Designing a nanobody against a Chloroflexota N-acetyltransferase domain

Let us begin with the surface we will be looking at. It lies on an N-acetyltransferase domain-containing protein from Chloroflexota, where the first strand of the chain runs near a helix and a short acidic loop. Everything I describe, structures and outcomes alike, comes from computer prediction rather than measurement, and real binding may differ.

Here is the target: MSTITVRPAAVTDLPALQALDRTDTTEFVWQFSLANDESHLGASFERVRLPRPARLLPMHSLSQLADDAALRALFILAELDEKPCGYLVLGRVHGSMAGLVSDLAVDRSLRRQGIGSALLSAARDWSAKAGIERMLVETHPKNDPAICFCRRNGLAFSGLLDQHYPGLNTALFFGVNLR

And here is the starting nanobody: QVQLQESGGGLVQAGGSLRLSCAASERDISEFTTGWFRQGPGKEREFAAAIGRGSGTTYYADSVKGRFTISRDNDKNTVYLQMNSLKPDDTAVYYCAASNRYIIGNNTKPRWFDYWGQGTQVTVSS

Co-folded model of the target and the binder:
Amino acid sequence: MSTITVRPAAVTDLPALQALDRTDTTEFVWQFSLANDESHLGASFERVRLPRPARLLPMHSLSQLADDAALRALFILAELDEKPCGYLVLGRVHGSMAGLVSDLAVDRSLRRQGIGSALLSAARDWSAKAGIERMLVETHPKNDPAICFCRRNGLAFSGLLDQHYPGLNTALFFGVNLR
Amino acid sequence: QVQLQESGGGLVQAGGSLRLSCAASERDISEFTTGWFRQGPGKEREFAAAIGRGSGTTYYADSVKGRFTISRDNDKNTVYLQMNSLKPDDTAVYYCAASNRYIIGNNTKPRWFDYWGQGTQVTVSS
């Protein structure tokens, strides 16, 4: 039986993390609608099926991982049978008791084995001990697999930031209270 | 940087029980996954039991499952191994070990542990 371990990442791990296949495909996306009139403000997302599966590319460059690692509060990786297979990066939200998972990846060939959930569980434990009161995960509306993953792991839709990404796309946030 | 000291080993007759203790100092034991390994005469060091960092999930080798129980007392900064229904094959030096890793399974490897105690001898006579 394969064993998953989660440990702190080091600079020497970066070549293995750069070798991960961080791509995915999706059959669904979430379409954003904003209601903004005189008496009502609202935002909604609707899950819609694509006519053909679409390819998902990673949101963050691997050079950004190398550059930002020293500034982040938590950088952990997962190993399957001692081989690096995924990672998670979490930072503190300035002026808040929240932590934000800004990157979470599992090698495409190794998904659906609990690796992502193991990384998230370790981040929850670390965050609680670090005095973080709420853990958030950022994702893109096109990334239905990530949204489903968040929901399966007990995270609830917590908010959005309109026009956050290039092309003015909306960011989604899923969260869980740790206190 | 955590220091580990085992105690509680000794001679016991088959079918008997022993309780091993692993006292930690310098750091809180709850910051680590803690495990017990054992090395019998002429054998490699092998996994017996572990208690995980964070959640405190417990893991056991098949050879000890149902007979051994690992537990942690954070107030005493100590991890225990309760060994029941002991067999002559359980004769070994038992080592306490600690790891920065969060998730350990039933196939836990010694190389995943960074800190080790000196070991305590358990001898089970027939």
């Amino acid at each position: 039986m394969s064993t998953i371990t989660v440990r702190p990442a080091a600079v020497t791990d970066l070549p293995a993390l750069q070798a991960l296949d961080r791509t995915d495909t999706t059959e669904f996306v979430w379409q954003f609608s904003l209601a903004n009139d005189e008496s009502h403000l609202g935002a909604s997302f609707e899950r819609v099926r694509l006519p053909r599966p679409a390819r998902l590319l990673p949101m963050h460059s691997l050079s950004q991982l190398a550059d930002d690692a020293a500034l982040r509060a938590l950088f952990i990786l997962a190993e399957l049978d001692e081989k690096p297979c995924g990672y998670l990066v979490l930072g503190r939200v300035h002026g808040s008791m929240a932590g934000l998972v800004s990157d979470l990846a599992v090698d495409r060939s190794l998904r659906r084995q609990g690796i992502g959930s193991a990384l998230l569980s370790a981040a929850r434990d670390w965050s609680a001990k670090a005095g973080i009161e709420r853990m958030l995960v950022e994702t893109h509306p096109k990334n239905d697999p990530a949204i489903c993953f968040c929901r399966r792991n007990g995270l609830a839709f917590s908010g959005l930031l309109d026009q956050h990404y290039p092309g003015l796309n909306t960011a989604l946030f899923f969260g869980v209270n740790l206190r | 940087q955590v220091q580990l000291q085992e105690s509680g080993g000794g001679l016991v007759q088959a079918g008997g029980s022993l309780r091993l203790s692993c006292a930690a100092s310098e750091r809180d034991i709850s910051e680590f996954t803690t495990g017990w390994f054992r090395q019998g005469p002429g054998k490699e060091r092998e996994f017996a039991a572990a208690i995980g960092r964070g959640s405190g999930t417990t893991y056991y080798a098949d050879s000890v499952k149902g007979r051994f129980t690992i537990s942690r007392d954070n107030d005493k900064n100590t991890v225990y191994l309760q060994m029941n229904s002991l067999k002559p094959d359980d004769t070994a030096v038992y080592y306490c070990a600690a790891s920065n890793r969060y998730i350990i399974g039933n196939n836990t490897k010694p190389r995943w542990f960074d800190y080790w105690g000196q070991g305590t001898q358990v001898t089970v006579s027939s």

We number each chain sequentially, without an antibody numbering scheme. Each variant is compared with the parent sequence, meaning the best design so far. At the outset, the model cannot place the nanobody on the target with confidence.

Our first variant combines Tyr102Asn and Arg111Tyr in CDR3, the binder's third hypervariable loop. Neither original residue has a contact we can trust. Set this pair against the parent for predicted binding, and the advantage goes to the parent. The variant's placement is also uncertain, so we have no structural explanation and cannot say which mutation is responsible.

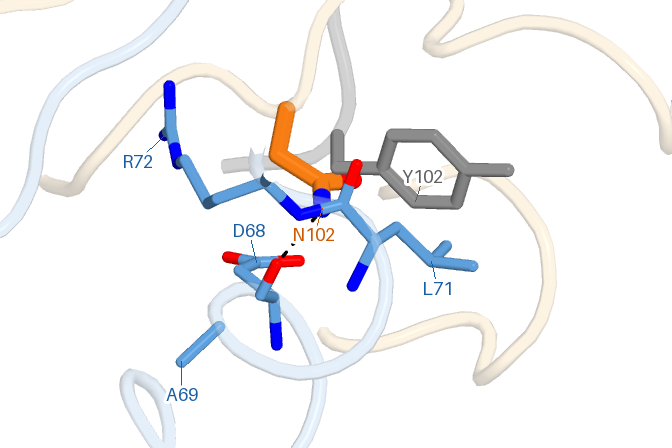
Tyr102Asn near target Asp68, Ala69, Leu71 and Arg72, with the old binder laid onto the new pose; in the close-ups, old side chains are gray, new ones orange and target residues blue. The close-ups each come from a single predicted structure, whose polar contacts are dashed; the text counts only contacts that most of the models share.

Now take Tyr102Arg alone, which trades that same aromatic ring for a long, positively charged side chain. Following this mutation, predicted binding is reduced. Again no dependable pose emerges, and the parent stays.

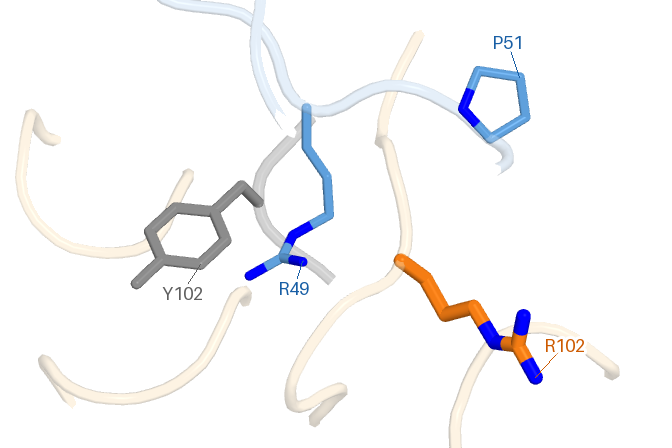
Tyr102Arg near target Arg49 and Pro51, with the old binder laid onto the new pose.

Tyr102Leu keeps the position hydrophobic but removes the ring and its hydroxyl. Once it is introduced, the nanobody is predicted to be a weaker binder. Its position remains unresolved, though we might infer that greasiness alone cannot stand in for this tyrosine.

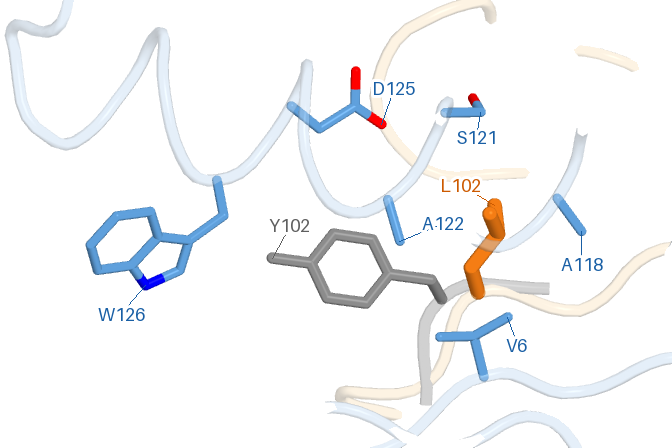
Tyr102Leu with target Val6, Ala118, Ser121, Ala122, Asp125 and Trp126.

We move to CDR1 for Glu31Asp, which shortens an acidic residue that has no reliable partner. Think of it as an upgrade to predicted binding. The complex now has a credible pose, in which Asp31 forms a salt bridge with Lys129 on the target's helix. Since the charge is unchanged, the shorter reach probably suits this spot better. This variant becomes the parent.

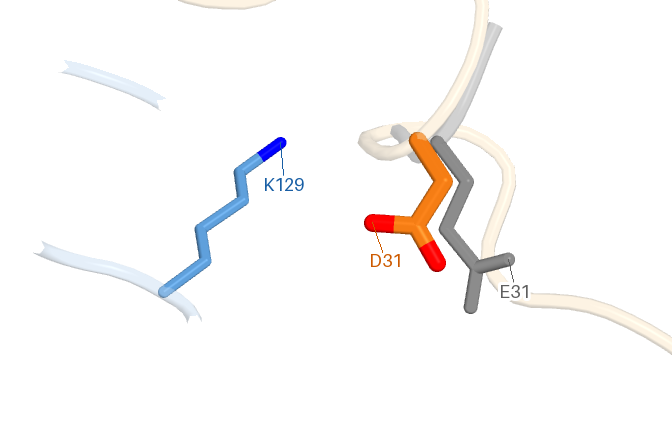
Glu31Asp with target Lys129.

In CDR2, Ser55Thr adds a methyl group to a residue with no consistent hold on the target. Variant versus parent, predicted binding is a tie. Threonine finds no lasting partner either, which is presumably why it matters so little. We keep serine.

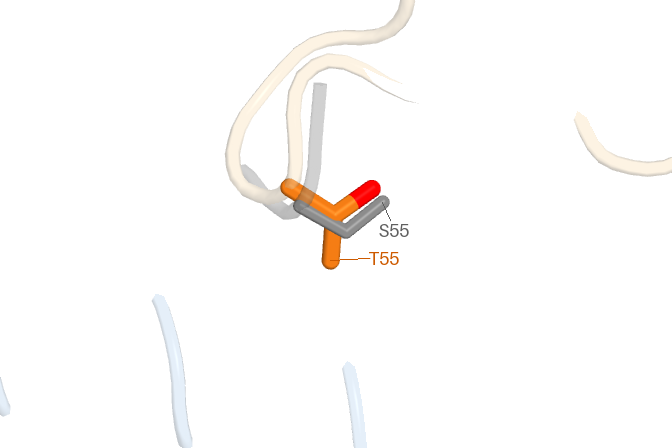
Ser55Thr, with no target residue near enough to draw.

Asp31Ser puts a small, neutral residue in place of the aspartate that pairs with target Lys129. After this change, modelled binding is reduced. The pose becomes uncertain again, perhaps because serine is too small to engage the lysine well. Asp31 stays.

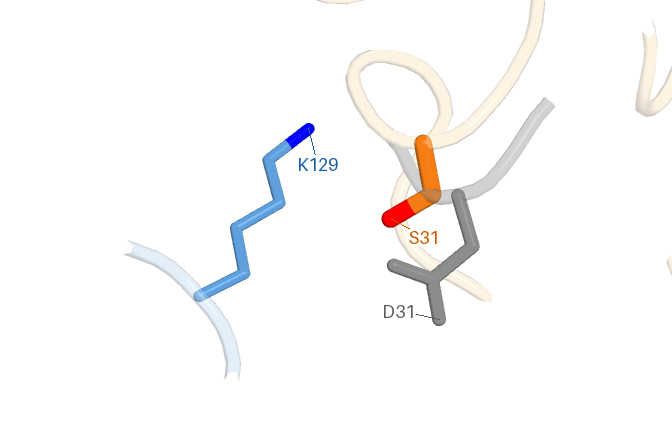
Asp31Ser with target Lys129.

Back in CDR3, Arg111Leu replaces an arginine that rests against Glu82, in the target's acidic loop, and forms a salt bridge with it. With leucine there, the nanobody is expected to bind neither more tightly nor more weakly. Leucine still lies against Glu82, so the charge pair appears dispensable, as exposed salt bridges often are. The parent is unchanged.

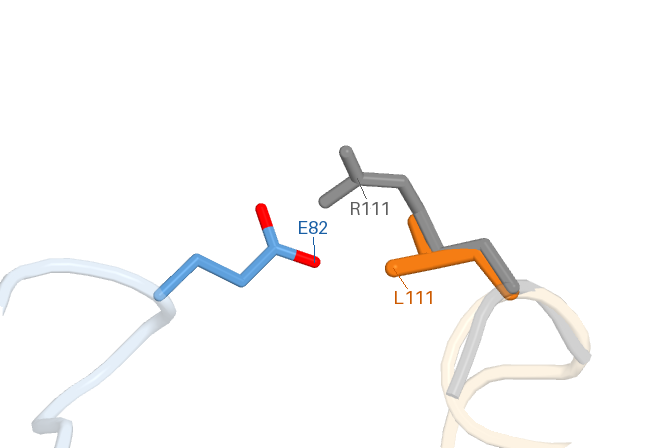
Arg111Leu with target Glu82.

Next come Thr108Ile and Arg111Ser together. Thr108 makes no persistent contact, while Arg111 has its salt bridge to target Glu82. Think of this pair as a major upgrade to computed binding. Yet Ile108 has no regular partner, and Ser111 only grazes Glu82, so the contacts do not explain the gain. An effect on the loop's shape is possible, but neither mutation is tested alone. Both are carried forward.

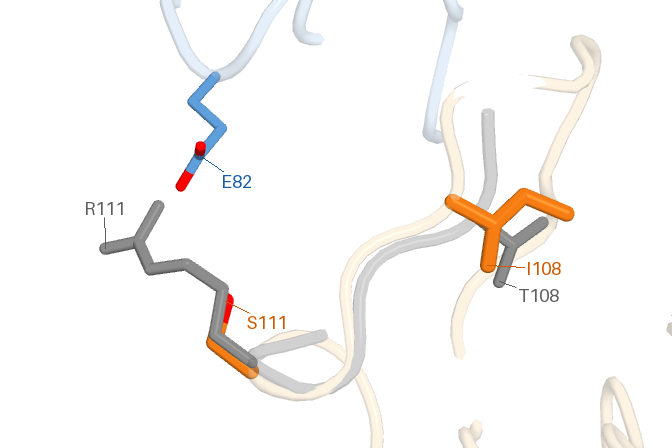
Arg111Ser and Thr108Ile with target Glu82.

Asn100Asp and Ile103Ser alter two CDR3 residues near the target's first strand. Asn100 brushes Val6 and Pro8, and Ile103 lightly touches Thr3, Ile4 and Thr5. In the predicted comparison, the advantage goes to the parent by a wide margin. Asp100 settles against Pro8, and Ser103 makes a backbone hydrogen bond with Val6. Binder Tyr102 picks up target Ile76, and binder Trp112 hydrogen bonds to Glu82. But Tyr102 loses its hydrogen bond and packing with target Asp125, and binder Ile104 loses its backbone bond to Ile4. The loop seems to have slipped along the strand, though we cannot pin that on either mutation. We keep neither.

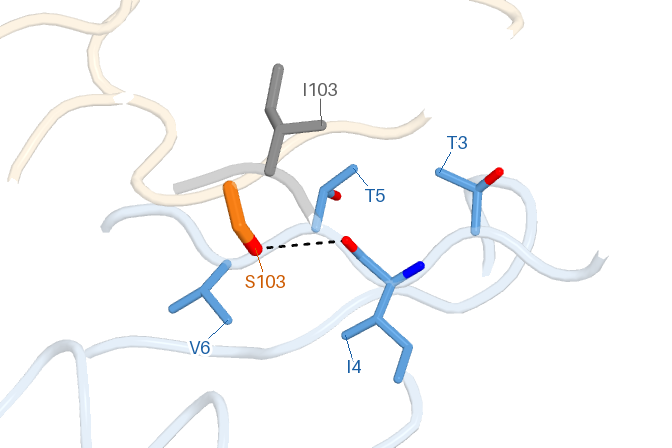
Ile103Ser with target Thr3, Ile4, Thr5 and Val6.

Now pair Asn100Asp with Tyr102Glu. In the parent, Asn100 skims target Val6 and Pro8. Tyr102 bonds backbone to backbone with Val6, nestles against Val6, Ala122 and Asp125, and hydrogen bonds to Asp125. Following these mutations, predicted binding is sharply reduced, and no trustworthy pose remains. Losing the ring and bringing a negative charge near Asp125 could be costly, but Asp100 may contribute too. The parent stands.

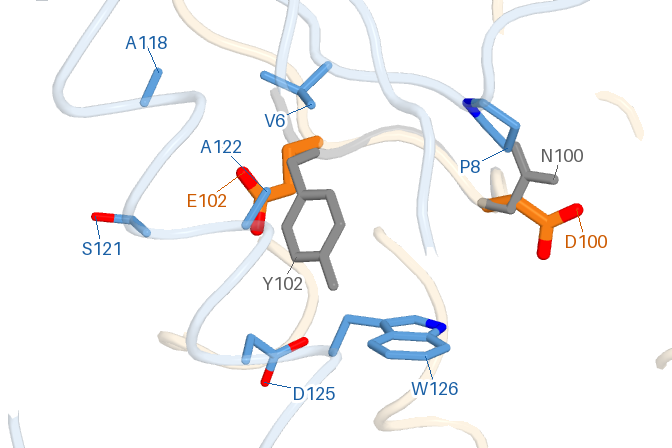
Tyr102Glu and Asn100Asp laid onto the earlier design's pose, with target Val6, Pro8, Ala118, Ser121, Ala122, Asp125 and Trp126.

Gly54Asp gives a side chain to a CDR2 glycine that just reaches target Asp125. Once it is in place, the nanobody is modelled as a weaker binder. Asp54 presses against Asp125, and although binder Arg53 gains a backbone-mediated hydrogen bond to Lys129, the Asp31 salt bridge disappears. Two neighbouring acids likely repel and disturb this edge of the interface. We keep glycine.

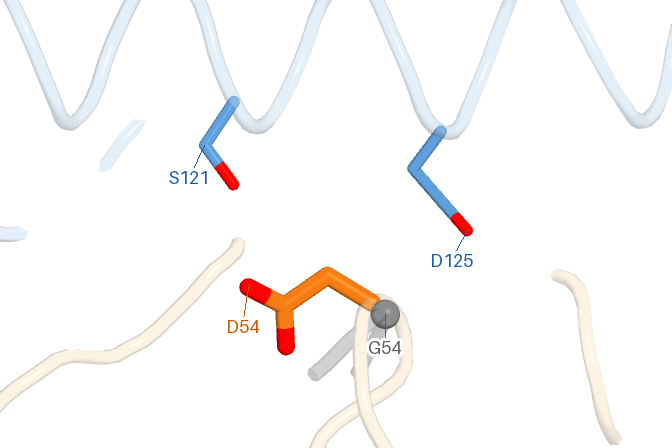
Gly54Asp with target Ser121 and Asp125.

Asn100Gly removes the side chain that lightly contacts target Val6 and Pro8. Count this one as an upgrade to predicted binding. Glycine makes no stable contact of its own, so the benefit is probably indirect, perhaps from relieving crowding or letting CDR3 bend more comfortably. Gly100 joins the parent.

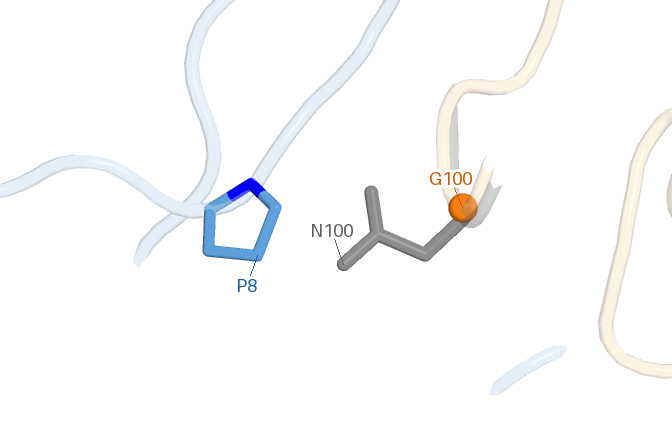
Asn100Gly with target Pro8.

Asn106Ala trims a CDR3 residue that makes only a glancing contact with target Thr3. Against the parent, modelled binding comes out even. Alanine touches Thr3 just as lightly, suggesting that the amide adds little. Asn106 remains.

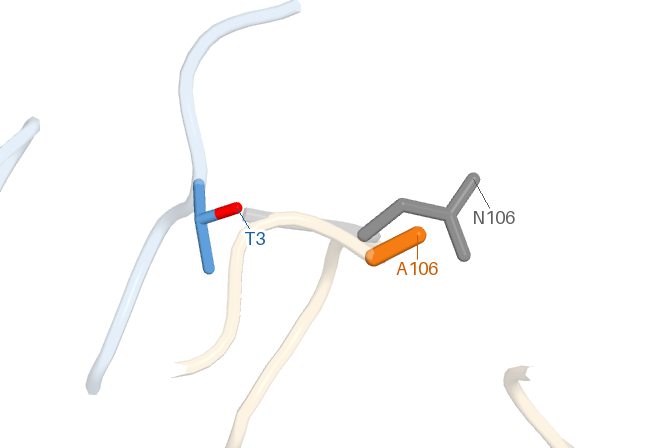
Asn106Ala with target Thr3.

Ile104Trp enlarges a CDR3 residue that packs against target Ile4 and shares a backbone hydrogen bond with it. Following this mutation, predicted binding is enhanced. Tryptophan keeps both interactions and also reaches Val6 on the strand and Ala118 on the helix. Nearby, binder Ile103 now sits firmly on Thr5, and binder Lys109 on Glu82. The broad ring probably covers nonpolar surface that isoleucine leaves open. We carry Trp104 forward.

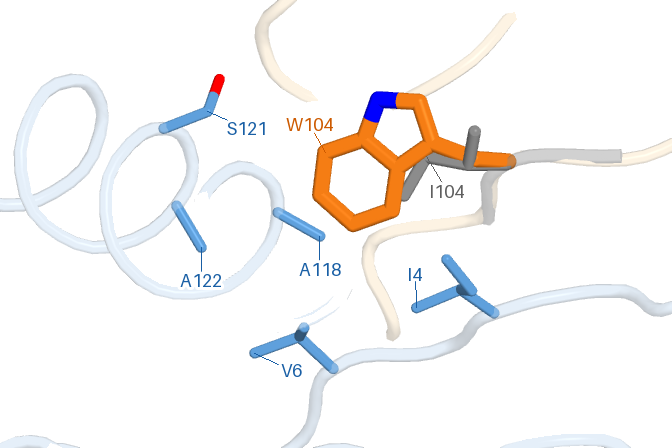
Ile104Trp with target Ile4, Val6, Ala118, Ser121 and Ala122.

Next door, Ile103Tyr puts an aromatic ring in place of the isoleucine resting on target Thr5. With it, the nanobody is predicted to become a much weaker binder, and the model can no longer place it reliably. Side chains along a strand point in alternating directions, so this one faces different surroundings from Trp104. A compact, branched residue may fit there better, and isoleucine also favors strand geometry. Ile103 stays.

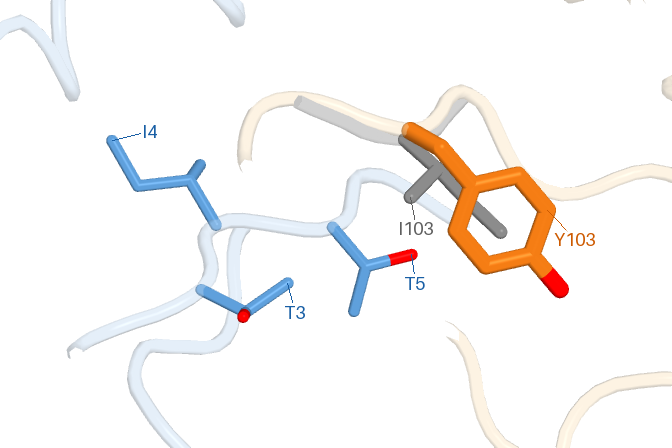
Ile103Tyr with target Thr3, Ile4 and Thr5.

Asp31Leu swaps the salt-bridge partner of target Lys129 for an uncharged residue of similar shape. Think of it as neutral for predicted binding. Leucine packs against the lysine, while binder Ser30 loses a hydrogen bond to it. Packing apparently compensates for the lost polar interactions. Since glutamate and serine both fare worse than aspartate, size and shape may count for more here than charge. We retain Asp31.

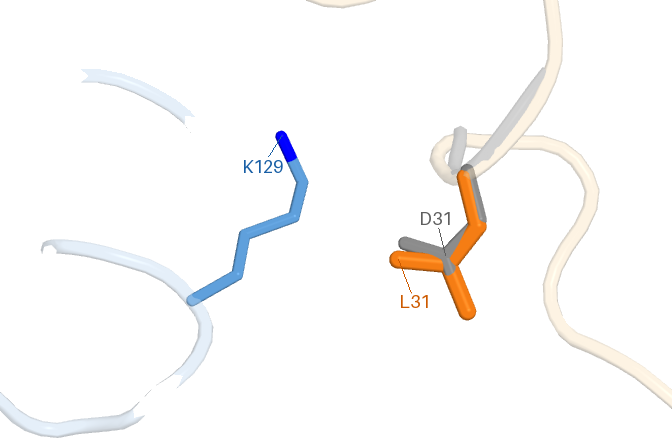
Asp31Leu with target Lys129.

The best design overall therefore carries Glu31Asp, Asn100Gly, Ile104Trp, Thr108Ile and Arg111Ser. It is predicted to bind far better than the start, and the model is confident about its interface.

Here is its sequence: QVQLQESGGGLVQAGGSLRLSCAASERDISDFTTGWFRQGPGKEREFAAAIGRGSGTTYYADSVKGRFTISRDNDKNTVYLQMNSLKPDDTAVYYCAASGRYIWGNNIKPSWFDYWGQGTQVTVSS

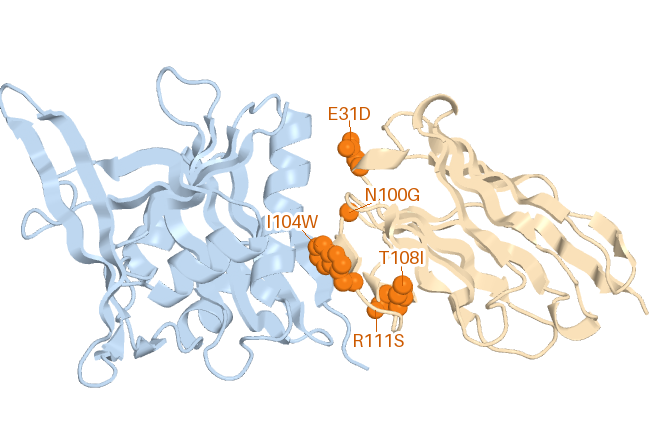
The whole final complex, with the target pale blue, the binder pale orange and side chains that differ from the start as orange spheres.

So what does this target want? The predictions favor a CDR3 that runs alongside its first strand, with backbone hydrogen bonds from binder Tyr102 to Val6 and from Trp104 to Ile4. They favor aromatic side chains at both positions, spanning strand and helix: tyrosine reaching Ala122 and Asp125, tryptophan reaching Ala118. Between them, a compact isoleucine at 103 suits Thr5, and glycine is preferred to asparagine at 100.

Around that core, binder Arg101 hydrogen bonds to Thr5 and pairs with Glu79, while lying against the like-charged Arg7. Asn107 hydrogen bonds to Thr3, Lys109 packs against Glu82, and Trp112 covers Thr3, Thr5 and Glu82, though none of these binder positions is tested by mutation. In CDR1, Ser30 hydrogen bonds to target Lys129, and position 31 does best with a medium-sized, branched side chain, either aspartate or leucine. Ile108 and Ser111 are favored as a pair, for reasons that remain unclear, while binder positions 55 and 106 tolerate the modest changes tried.

Finally, the predictions argue against replacing Tyr102, putting a bulky ring at 103, using serine or glutamate at 31, or placing an acid at 54 beside target Asp125. Aspartate at 100 is suspect too, although it appears only alongside other mutations. On this surface, they favor close fit along the strand and helix over extra charge.